Target, the DUF721 domain-containing protein from Kosmotoga: MKWNHQSLDKIFESLSGSNPFFKKLKVLLLQNNWEKIVGTPNAMHTQIENFFDGKLFVSADDGVWLNELRMREKEILKRIHEELHGDFVRKIIFIPKKSK

Starting nanobody, numbered sequentially along the chain: QVQLQESGGGLVQAGGSLRLSCAASGGTFSTLFMAWFRQAPGKAREFAAGISGSGSDTDYEDSVKGRFTISRDNAKNTMYLQMNSLKPEDTAVYYCAAIELRRDGSGRITSLTYYWGKGTQVTVSS

The two are predicted to dock like this:
Amino acid sequence: MKWNHQSLDKIFESLSGSNPFFKKLKVLLLQNNWEKIVGTPNAMHTQIENFFDGKLFVSADDGVWLNELRMREKEILKRIHEELHGDFVRKIIFIPKKSK
Amino acid sequence: QVQLQESGGGLVQAGGSLRLSCAASGGTFSTLFMAWFRQAPGKAREFAAGISGSGSDTDYEDSVKGRFTISRDNAKNTMYLQMNSLKPEDTAVYYCAAIELRRDGSGRITSLTYYWGKGTQVTVSS
């Protein structure tokens, strides 16, 4: 029996809504749709770093971009919930971008 | 390409223990989310346990909580499943699975790649 990424994708999709392990992976994959969520200028200067305990950790090149995202947090969370079909992310935590 | 090889399966009496190993090669092991799935005869393949790249996040299917422990040794590129208090219901082919979280040069997540092992048989006699 051969196994492929399509089989794991099906299992991942069925479990991601209820399983914390797969839920974290689904949230981290928001990076693939980040431009759709935050808009092009913000997406070019920010990125998802981590997710745990309902908190999405987002970094930026400088504080201007973090301040803009912070002002739009409720809007961004709504879009995230629509993308994930769930309210897994309850808050966004803005952090400085690590060098390298 | 990540390649996965399970070992440690076998026949054991109910109440006994087995330790499964999954050796990984061909990738950066510390970035792989790893999991064990199992497939009993006539049933769908089901999640049993999972562990993050650092080992700090673990999760278990309810039916194995308290009896199974997932762990990893990043120096040996190996994940383990310690299975204690085994029951006939645990009889299945156990599959190692890996999810590679790919990043670009700036650290941005770009994609997932999925890998499966060939499986190892665990048989628990009553």

All structures and outcomes here come from a structural model and remain predictions, untested by experiment.

## Trial 1

Phe33Ile in CDR1 and Tyr114Ile in CDR3 were made in the starting nanobody, the first template (the best design so far). Phe33 had rested against target Phe21 and Leu25, and Tyr114 against target Leu8. The pair was predicted to diminish binding, and the model could not place the mutant reliably. Either smaller side chain may have covered its hydrophobic partners less well.

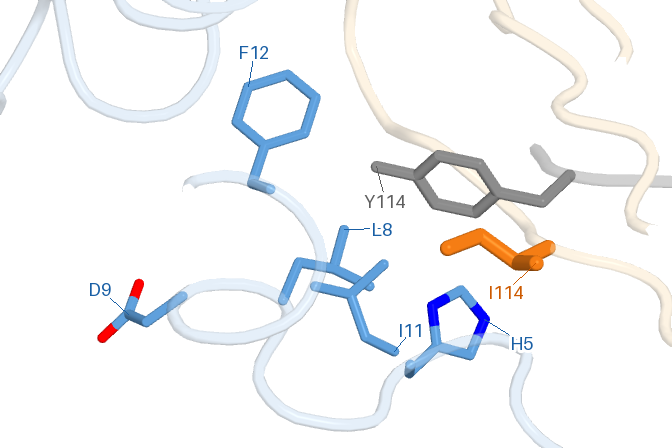
Tyr114Ile near Leu8, Asp9 and Ile11, with the old side chain gray, the new one orange and target residues blue. Only one of the repeated predictions is pictured each time, with dashes for its possible hydrogen bonds; the text counts only contacts that most of the models share.

## Trial 2

Ser111Gly removed a CDR3 side chain that only grazed target Leu29 and Asn32. The modelled interface improved, and the mutant became the template. Gly111 just brushed Leu29, while binder Tyr95 lost contact with target Trp3. These contacts did not explain the gain, though glycine may have eased the loop's conformation.

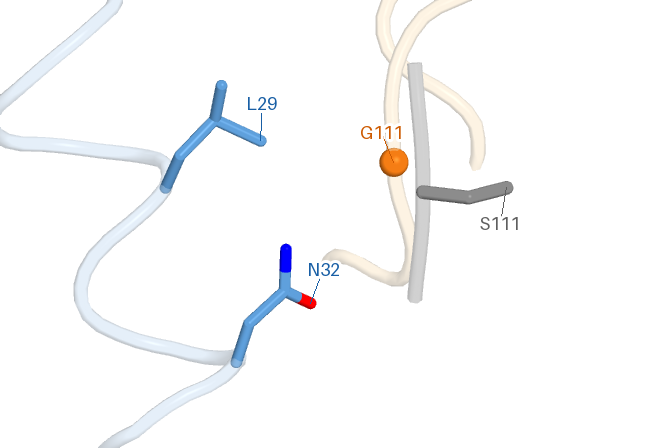
Ser111Gly beside target Leu29 and Asn32.

## Trial 3

Arg108Glu reversed a charge in CDR3. The arginine had lain against target Gln31 and Gln47 and hydrogen-bonded to the backbone of target Ala43 and Thr46. By the model, the mutant was far less likely to bind, with no dependable placement. Arginine can donate hydrogen bonds to backbone carbonyls, which the shorter, negative glutamate probably could not do.

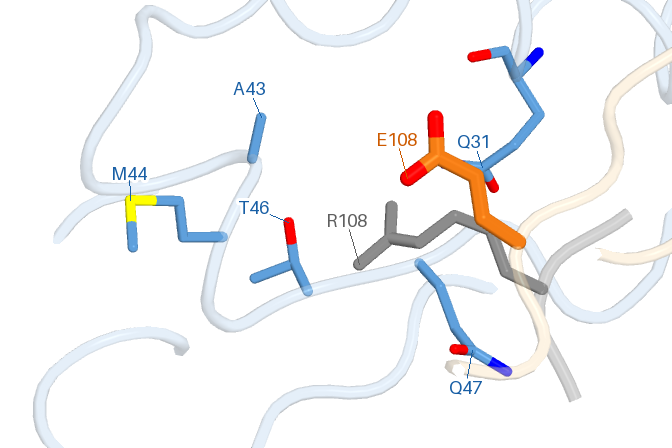
Arg108Glu with target Gln31, Ala43, Thr46 and Gln47.

## Trial 4

Ser106Val and Ile109His both altered CDR3. The backbone of Ser106 had hydrogen-bonded to target Gln47, and Ile109 had leaned on target Leu28 and Gln31. The modelled interface deteriorated sharply, leaving the binding mode uncertain. Valine may have strained the loop, or polar histidine may have suited Leu28 poorly; the two effects could not be separated.

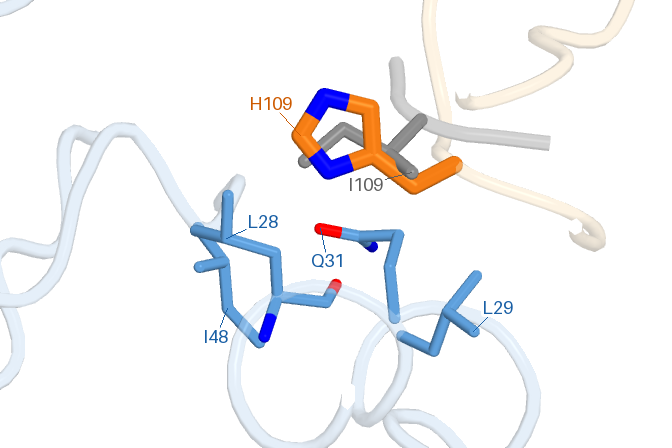
Ile109His near target Leu28, Leu29 and Gln31.

## Trial 5

Asp59Leu replaced a CDR2 residue that hydrogen-bonded to target Asn19 and touched target Pro20. Predicted binding was about the same, and the template stayed. Leu59 hardly reached Asn19, and binder Phe47 also lost contact with it. The aspartate's hydrogen bond apparently contributed little overall.

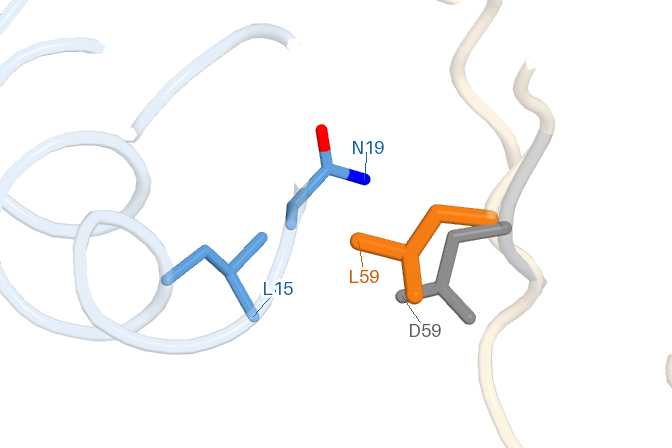
Asp59Leu near target Leu15 and Asn19, with the old binder overlaid on the new pose.

## Trial 6

Leu112Val shortened a CDR3 side chain that sat against target Leu29. This was predicted to diminish binding greatly, and no trustworthy arrangement of the complex emerged. Valine is also hydrophobic, but it branches close to the backbone and probably lacked the reach needed here.

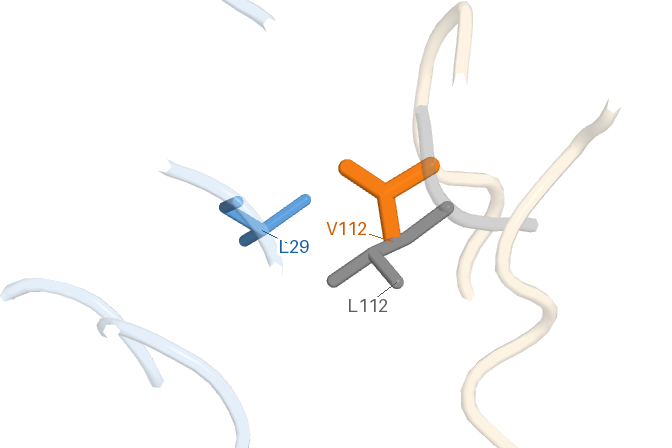
Leu112Val opposite target Leu29.

## Trial 7

Phe33Tyr was combined with Tyr114Glu. In the template, Phe33 contacted target Phe21, Lys24 and Leu25, while Tyr114 touched target Leu8 and Asp9 and hydrogen-bonded to the latter. The model rated the mutant less likely to bind.

Tyr33 kept Phe21 and Leu25 but not Lys24. Glu114 touched Leu8 and hydrogen-bonded to its backbone, and binder Ser106 lost its bond to target Gln47. A carboxylate near greasy Leu8 and acidic Asp9 was a plausible cost, though neither mutation was isolated.

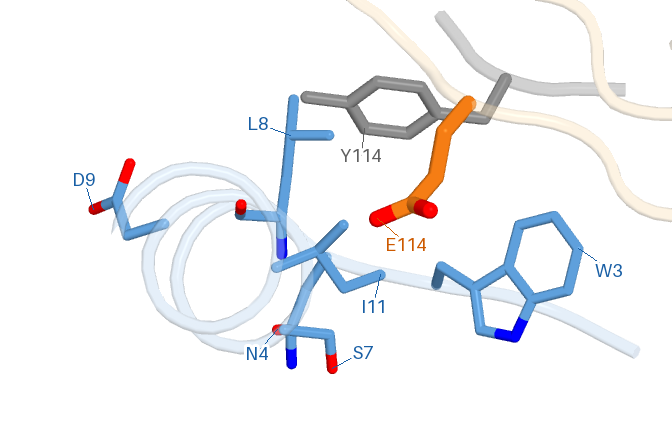
Tyr114Glu near target Leu8, Asp9 and Ile11.

## Trial 8

Ile99Phe enlarged a CDR3 residue in contact with target Leu8 and Leu25. The mutation was predicted to boost binding and was carried forward. Phe99 kept both partners and added target Phe21 and Phe22, while binder Ala35 also met Phe21. The ring likely filled this hydrophobic patch more completely.

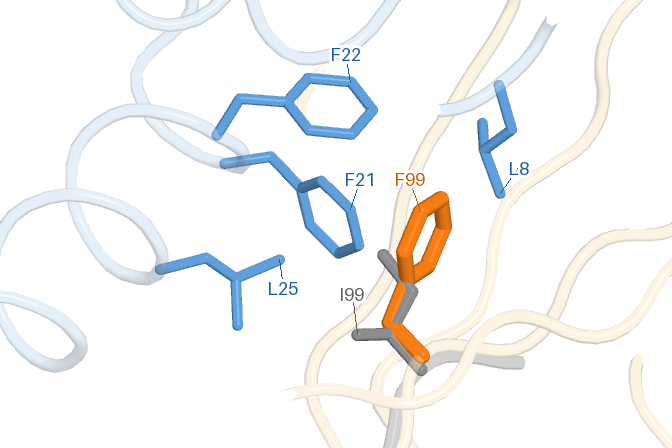
Ile99Phe among target Leu8, Phe21, Phe22 and Leu25.

## Trial 9

Phe99Tyr added a hydroxyl to the ring lying among target Leu8, Phe21, Phe22 and Leu25. The modelled interface deteriorated. Tyr99 retained only Phe22 and Leu25; binder Phe33 also lost target Lys24, and binder Ala35 lost Phe21. The site seemed to have little room for an added polar group.

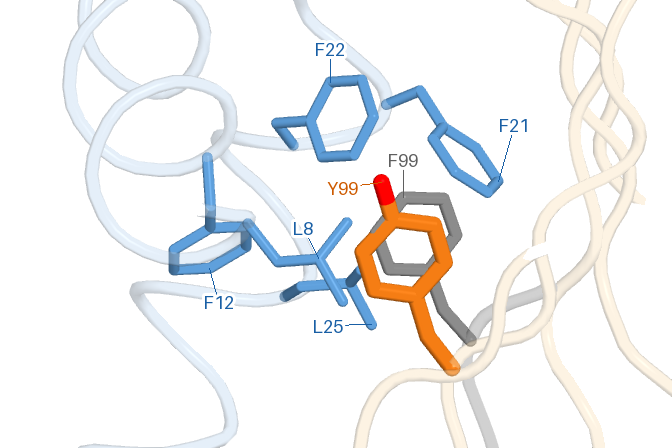
Phe99Tyr with target Leu8, Phe21, Phe22 and Leu25.

## Trial 10

Phe33Tyr was paired with Asp59Thr. Phe33 had touched target Phe21, Lys24 and Leu25, and Asp59 had contacted target Pro20 and hydrogen-bonded to target Asn19. By the model, this design was more likely to bind, and it became the template.

Tyr33 preserved the phenylalanine's contacts. Thr59 gave up the Asn19 bond but lay against both Pro20 and Phe21. Its methyl group may have suited those rings, although this trial alone could not apportion the credit.

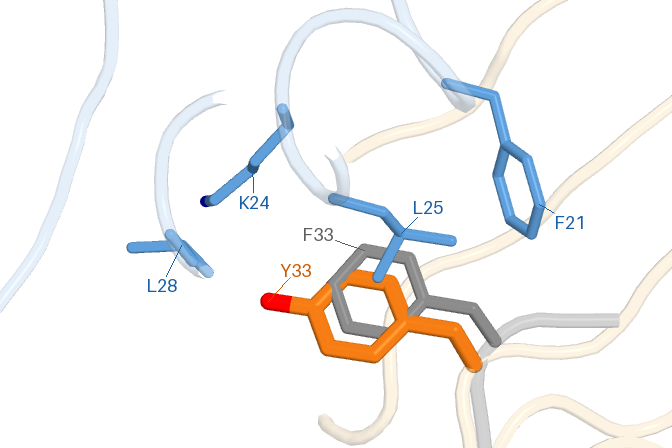
Phe33Tyr beside target Phe21, Lys24 and Leu25.

## Trial 11

Tyr33Pro and Arg108Lys were introduced together. Tyr33 had covered target Phe21, Lys24 and Leu25, while Arg108 touched target Gln31 and Gln47 and bonded to the Ala43 and Thr46 backbone. The combination was predicted to diminish binding.

The nanobody shifted, leaving Pro33 with only Phe21 and Lys108 with only Gln31. Binder Phe47 and Thr59 both lost Phe21, and Thr59 lost target Pro20 too. Lysine kept the charge but not arginine's hydrogen bonds, and proline offered less surface, so either could have been responsible.

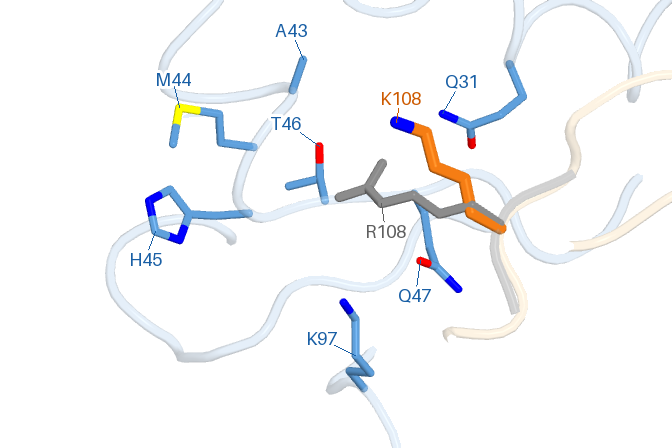
Arg108Lys near target Gln31, Ala43, Thr46 and Gln47.

## Trial 12

Tyr114Leu exchanged the ring resting on target Leu8 for an aliphatic side chain. The modelled interface was no better or worse, so the template was retained. Leu114 still touched Leu8; binder Leu112 gained target Leu25, while binder Leu101 lost target Leu29. An aromatic ring appeared unnecessary at this position.

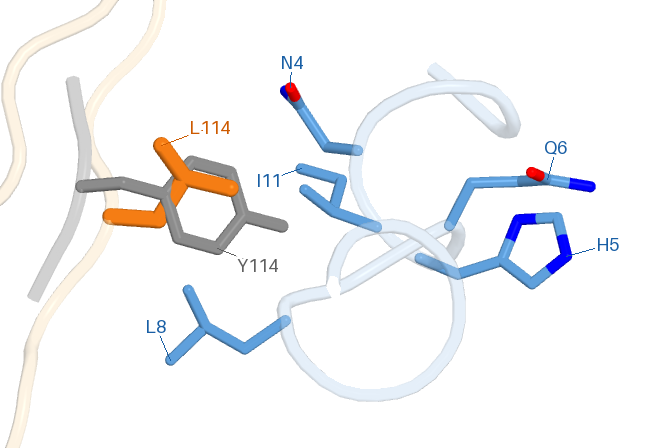
Tyr114Leu near target His5, Leu8 and Ile11.

## Trial 13

Ile51Leu in CDR2 accompanied Leu112Phe. Ile51 had only skimmed target Phe21, whereas Leu112 contacted target Phe12 and Leu29. The design was about as likely to bind, by the model, and was not adopted.

Leu51 remained peripheral, and Phe112 touched target Leu25 and Leu29. The backbone of binder Thr110 gained a hydrogen bond to target Asn32, but binder Leu101 lost both leucines. Position 112 seemed to tolerate extra bulk better than it had tolerated shortening.

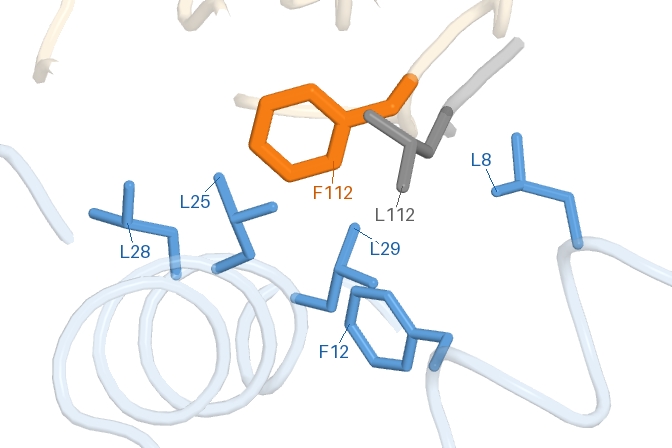
Leu112Phe among target Phe12, Leu25 and Leu29.

## Trial 14

Met34Ile changed a CDR1 residue in marginal contact with target Phe21. Predicted binding was essentially unchanged, and the template stood. Ile34 was equally marginal, probably because this side chain usually faces the nanobody's own core.

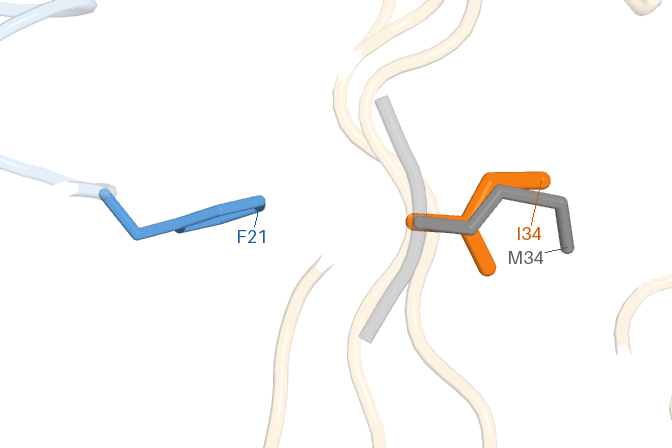
Met34Ile near target Phe21.

## Trial 15

Gly53Ser in CDR2 was made along with Tyr114Leu. Gly53 had no consistent target contact, and Tyr114 rested on target Leu8. The modelled interface improved, and both mutations entered the template.

Ser53 also had no consistent partner, and Leu114 kept Leu8. Binder Leu112 gained target Leu25, while binder Leu101 lost target Leu25 and Leu29. Tyr114Leu alone had been neutral, which suggested a role for Ser53 or for the combination, but the contacts offered no clear explanation.

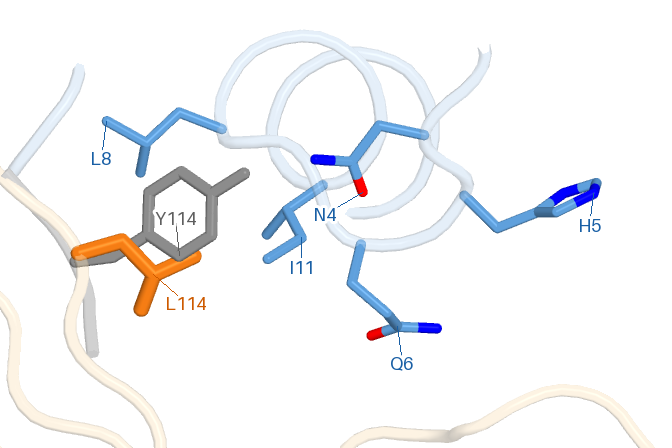
Tyr114Leu alongside target His5, Leu8 and Ile11.

## Trial 16

Arg103Trp replaced a CDR3 residue that lightly brushed target Glu49. By the model, the mutant was less likely to bind. Trp103 found no lasting partner, and the backbone bond from binder Ser106 to target Gln47 disappeared as one formed from binder Thr110 to target Asn32. The bulky ring may have disturbed the loop, or a loose attraction to Glu49 may have been lost.

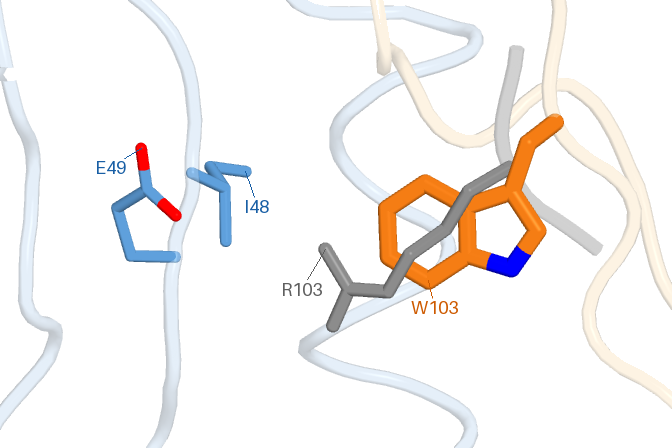
Arg103Trp near target Ile48 and Glu49.

## Trial 17

Thr59Asp restored the original residue where threonine touched target Pro20 and Phe21 and hydrogen-bonded to the Phe21 backbone. The reversion was predicted to diminish binding severely. Asp59 kept only Pro20. Binder Tyr33 lost target Lys24, and binder Phe47 traded Phe21 for target Leu15.

This isolated threonine's value in the template. It probably supplied both compact nonpolar surface and a hydrogen-bonding hydroxyl, a combination that neither aspartate nor leucine offered.

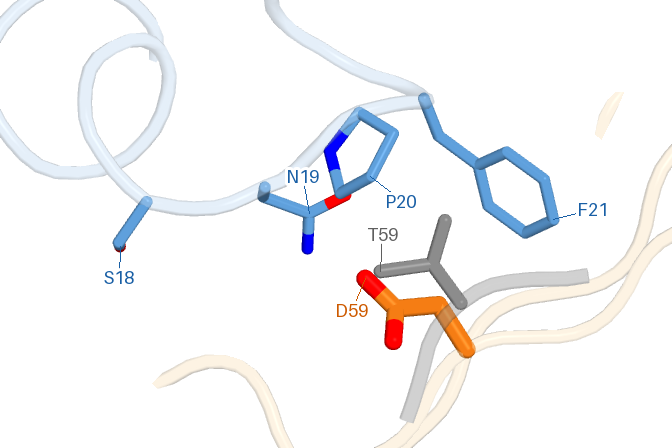
Thr59Asp beside target Asn19, Pro20 and Phe21.

## Trial 18

Thr110Ser removed a methyl group from a CDR3 residue that only grazed target Asn32. The modelled interface held about level, and the template was kept. Ser110 remained at the fringe. Binder Arg108 gained a bond to the backbone of target Met44 but lost target Gln31, and binder Ser106 lost its bond to target Gln47. The methyl seemed to matter little.

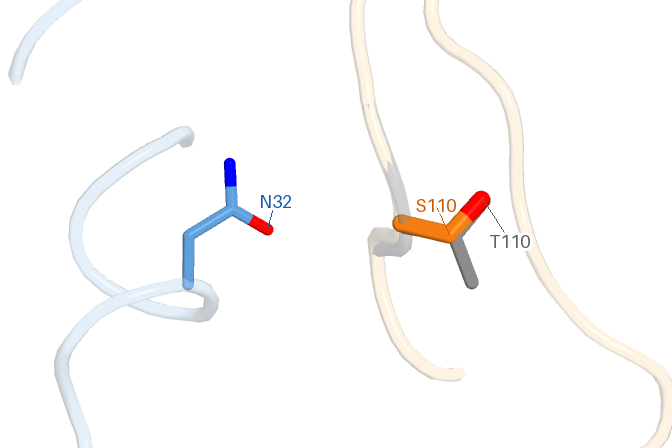
Thr110Ser next to target Asn32.

## The best design

The design from trial 15 was best overall, carrying Phe33Tyr, Gly53Ser, Asp59Thr, Ile99Phe, Ser111Gly and Tyr114Leu. The model placed it confidently and rated it far more likely to bind than the starting nanobody.

Its sequence: QVQLQESGGGLVQAGGSLRLSCAASGGTFSTLYMAWFRQAPGKAREFAAGISSSGSDTTYEDSVKGRFTISRDNAKNTMYLQMNSLKPEDTAVYYCAAFELRRDGSGRITGLTLYWGKGTQVTVSS

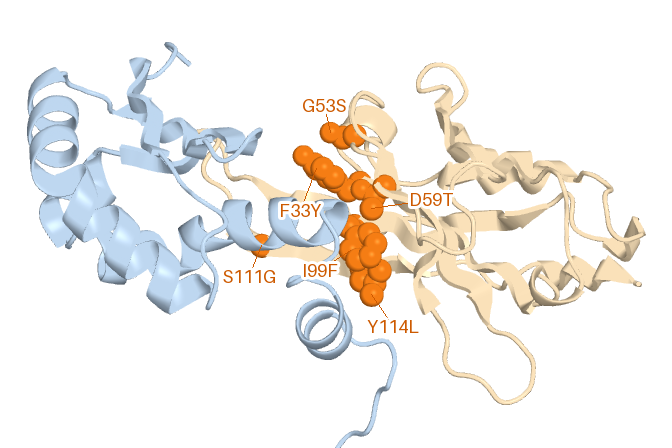
The whole final complex, with the target pale blue, the binder pale orange and side chains that differ from the start as orange spheres.

## What the target wants

The predictions favored close coverage of the target's hydrophobic helical surface, especially Leu8, Phe21, Phe22, Leu25 and Leu29. On the binder, this meant phenylalanine at 99, a hydrophobic side chain with leucine's reach at 112, and leucine or tyrosine at 114. An aromatic ring at 33, Ala35 and framework Phe37 and Phe47 completed the cover around target Phe21 and Phe22, while Ile109 met target Leu28.

At the edges, the model favored threonine at binder position 59, against target Pro20 and Phe21, and arginine at 108, bonding to the backbone of target Ala43 and Thr46. The backbone of binder Ser106 also bonded to target Gln47. Gly111 and, in combination with Leu114, Ser53 were favored for reasons the contacts left open.

The predictions argued most strongly against acidic residues at binder positions 59 and 108 and valine at 112, and also against tyrosine at 99 and tryptophan at 103. Isoleucine or proline at 33, valine at 106, lysine at 108, histidine at 109, and isoleucine or glutamate at 114 appeared only in unfavorable pairs, so each remained suspect without being individually implicated.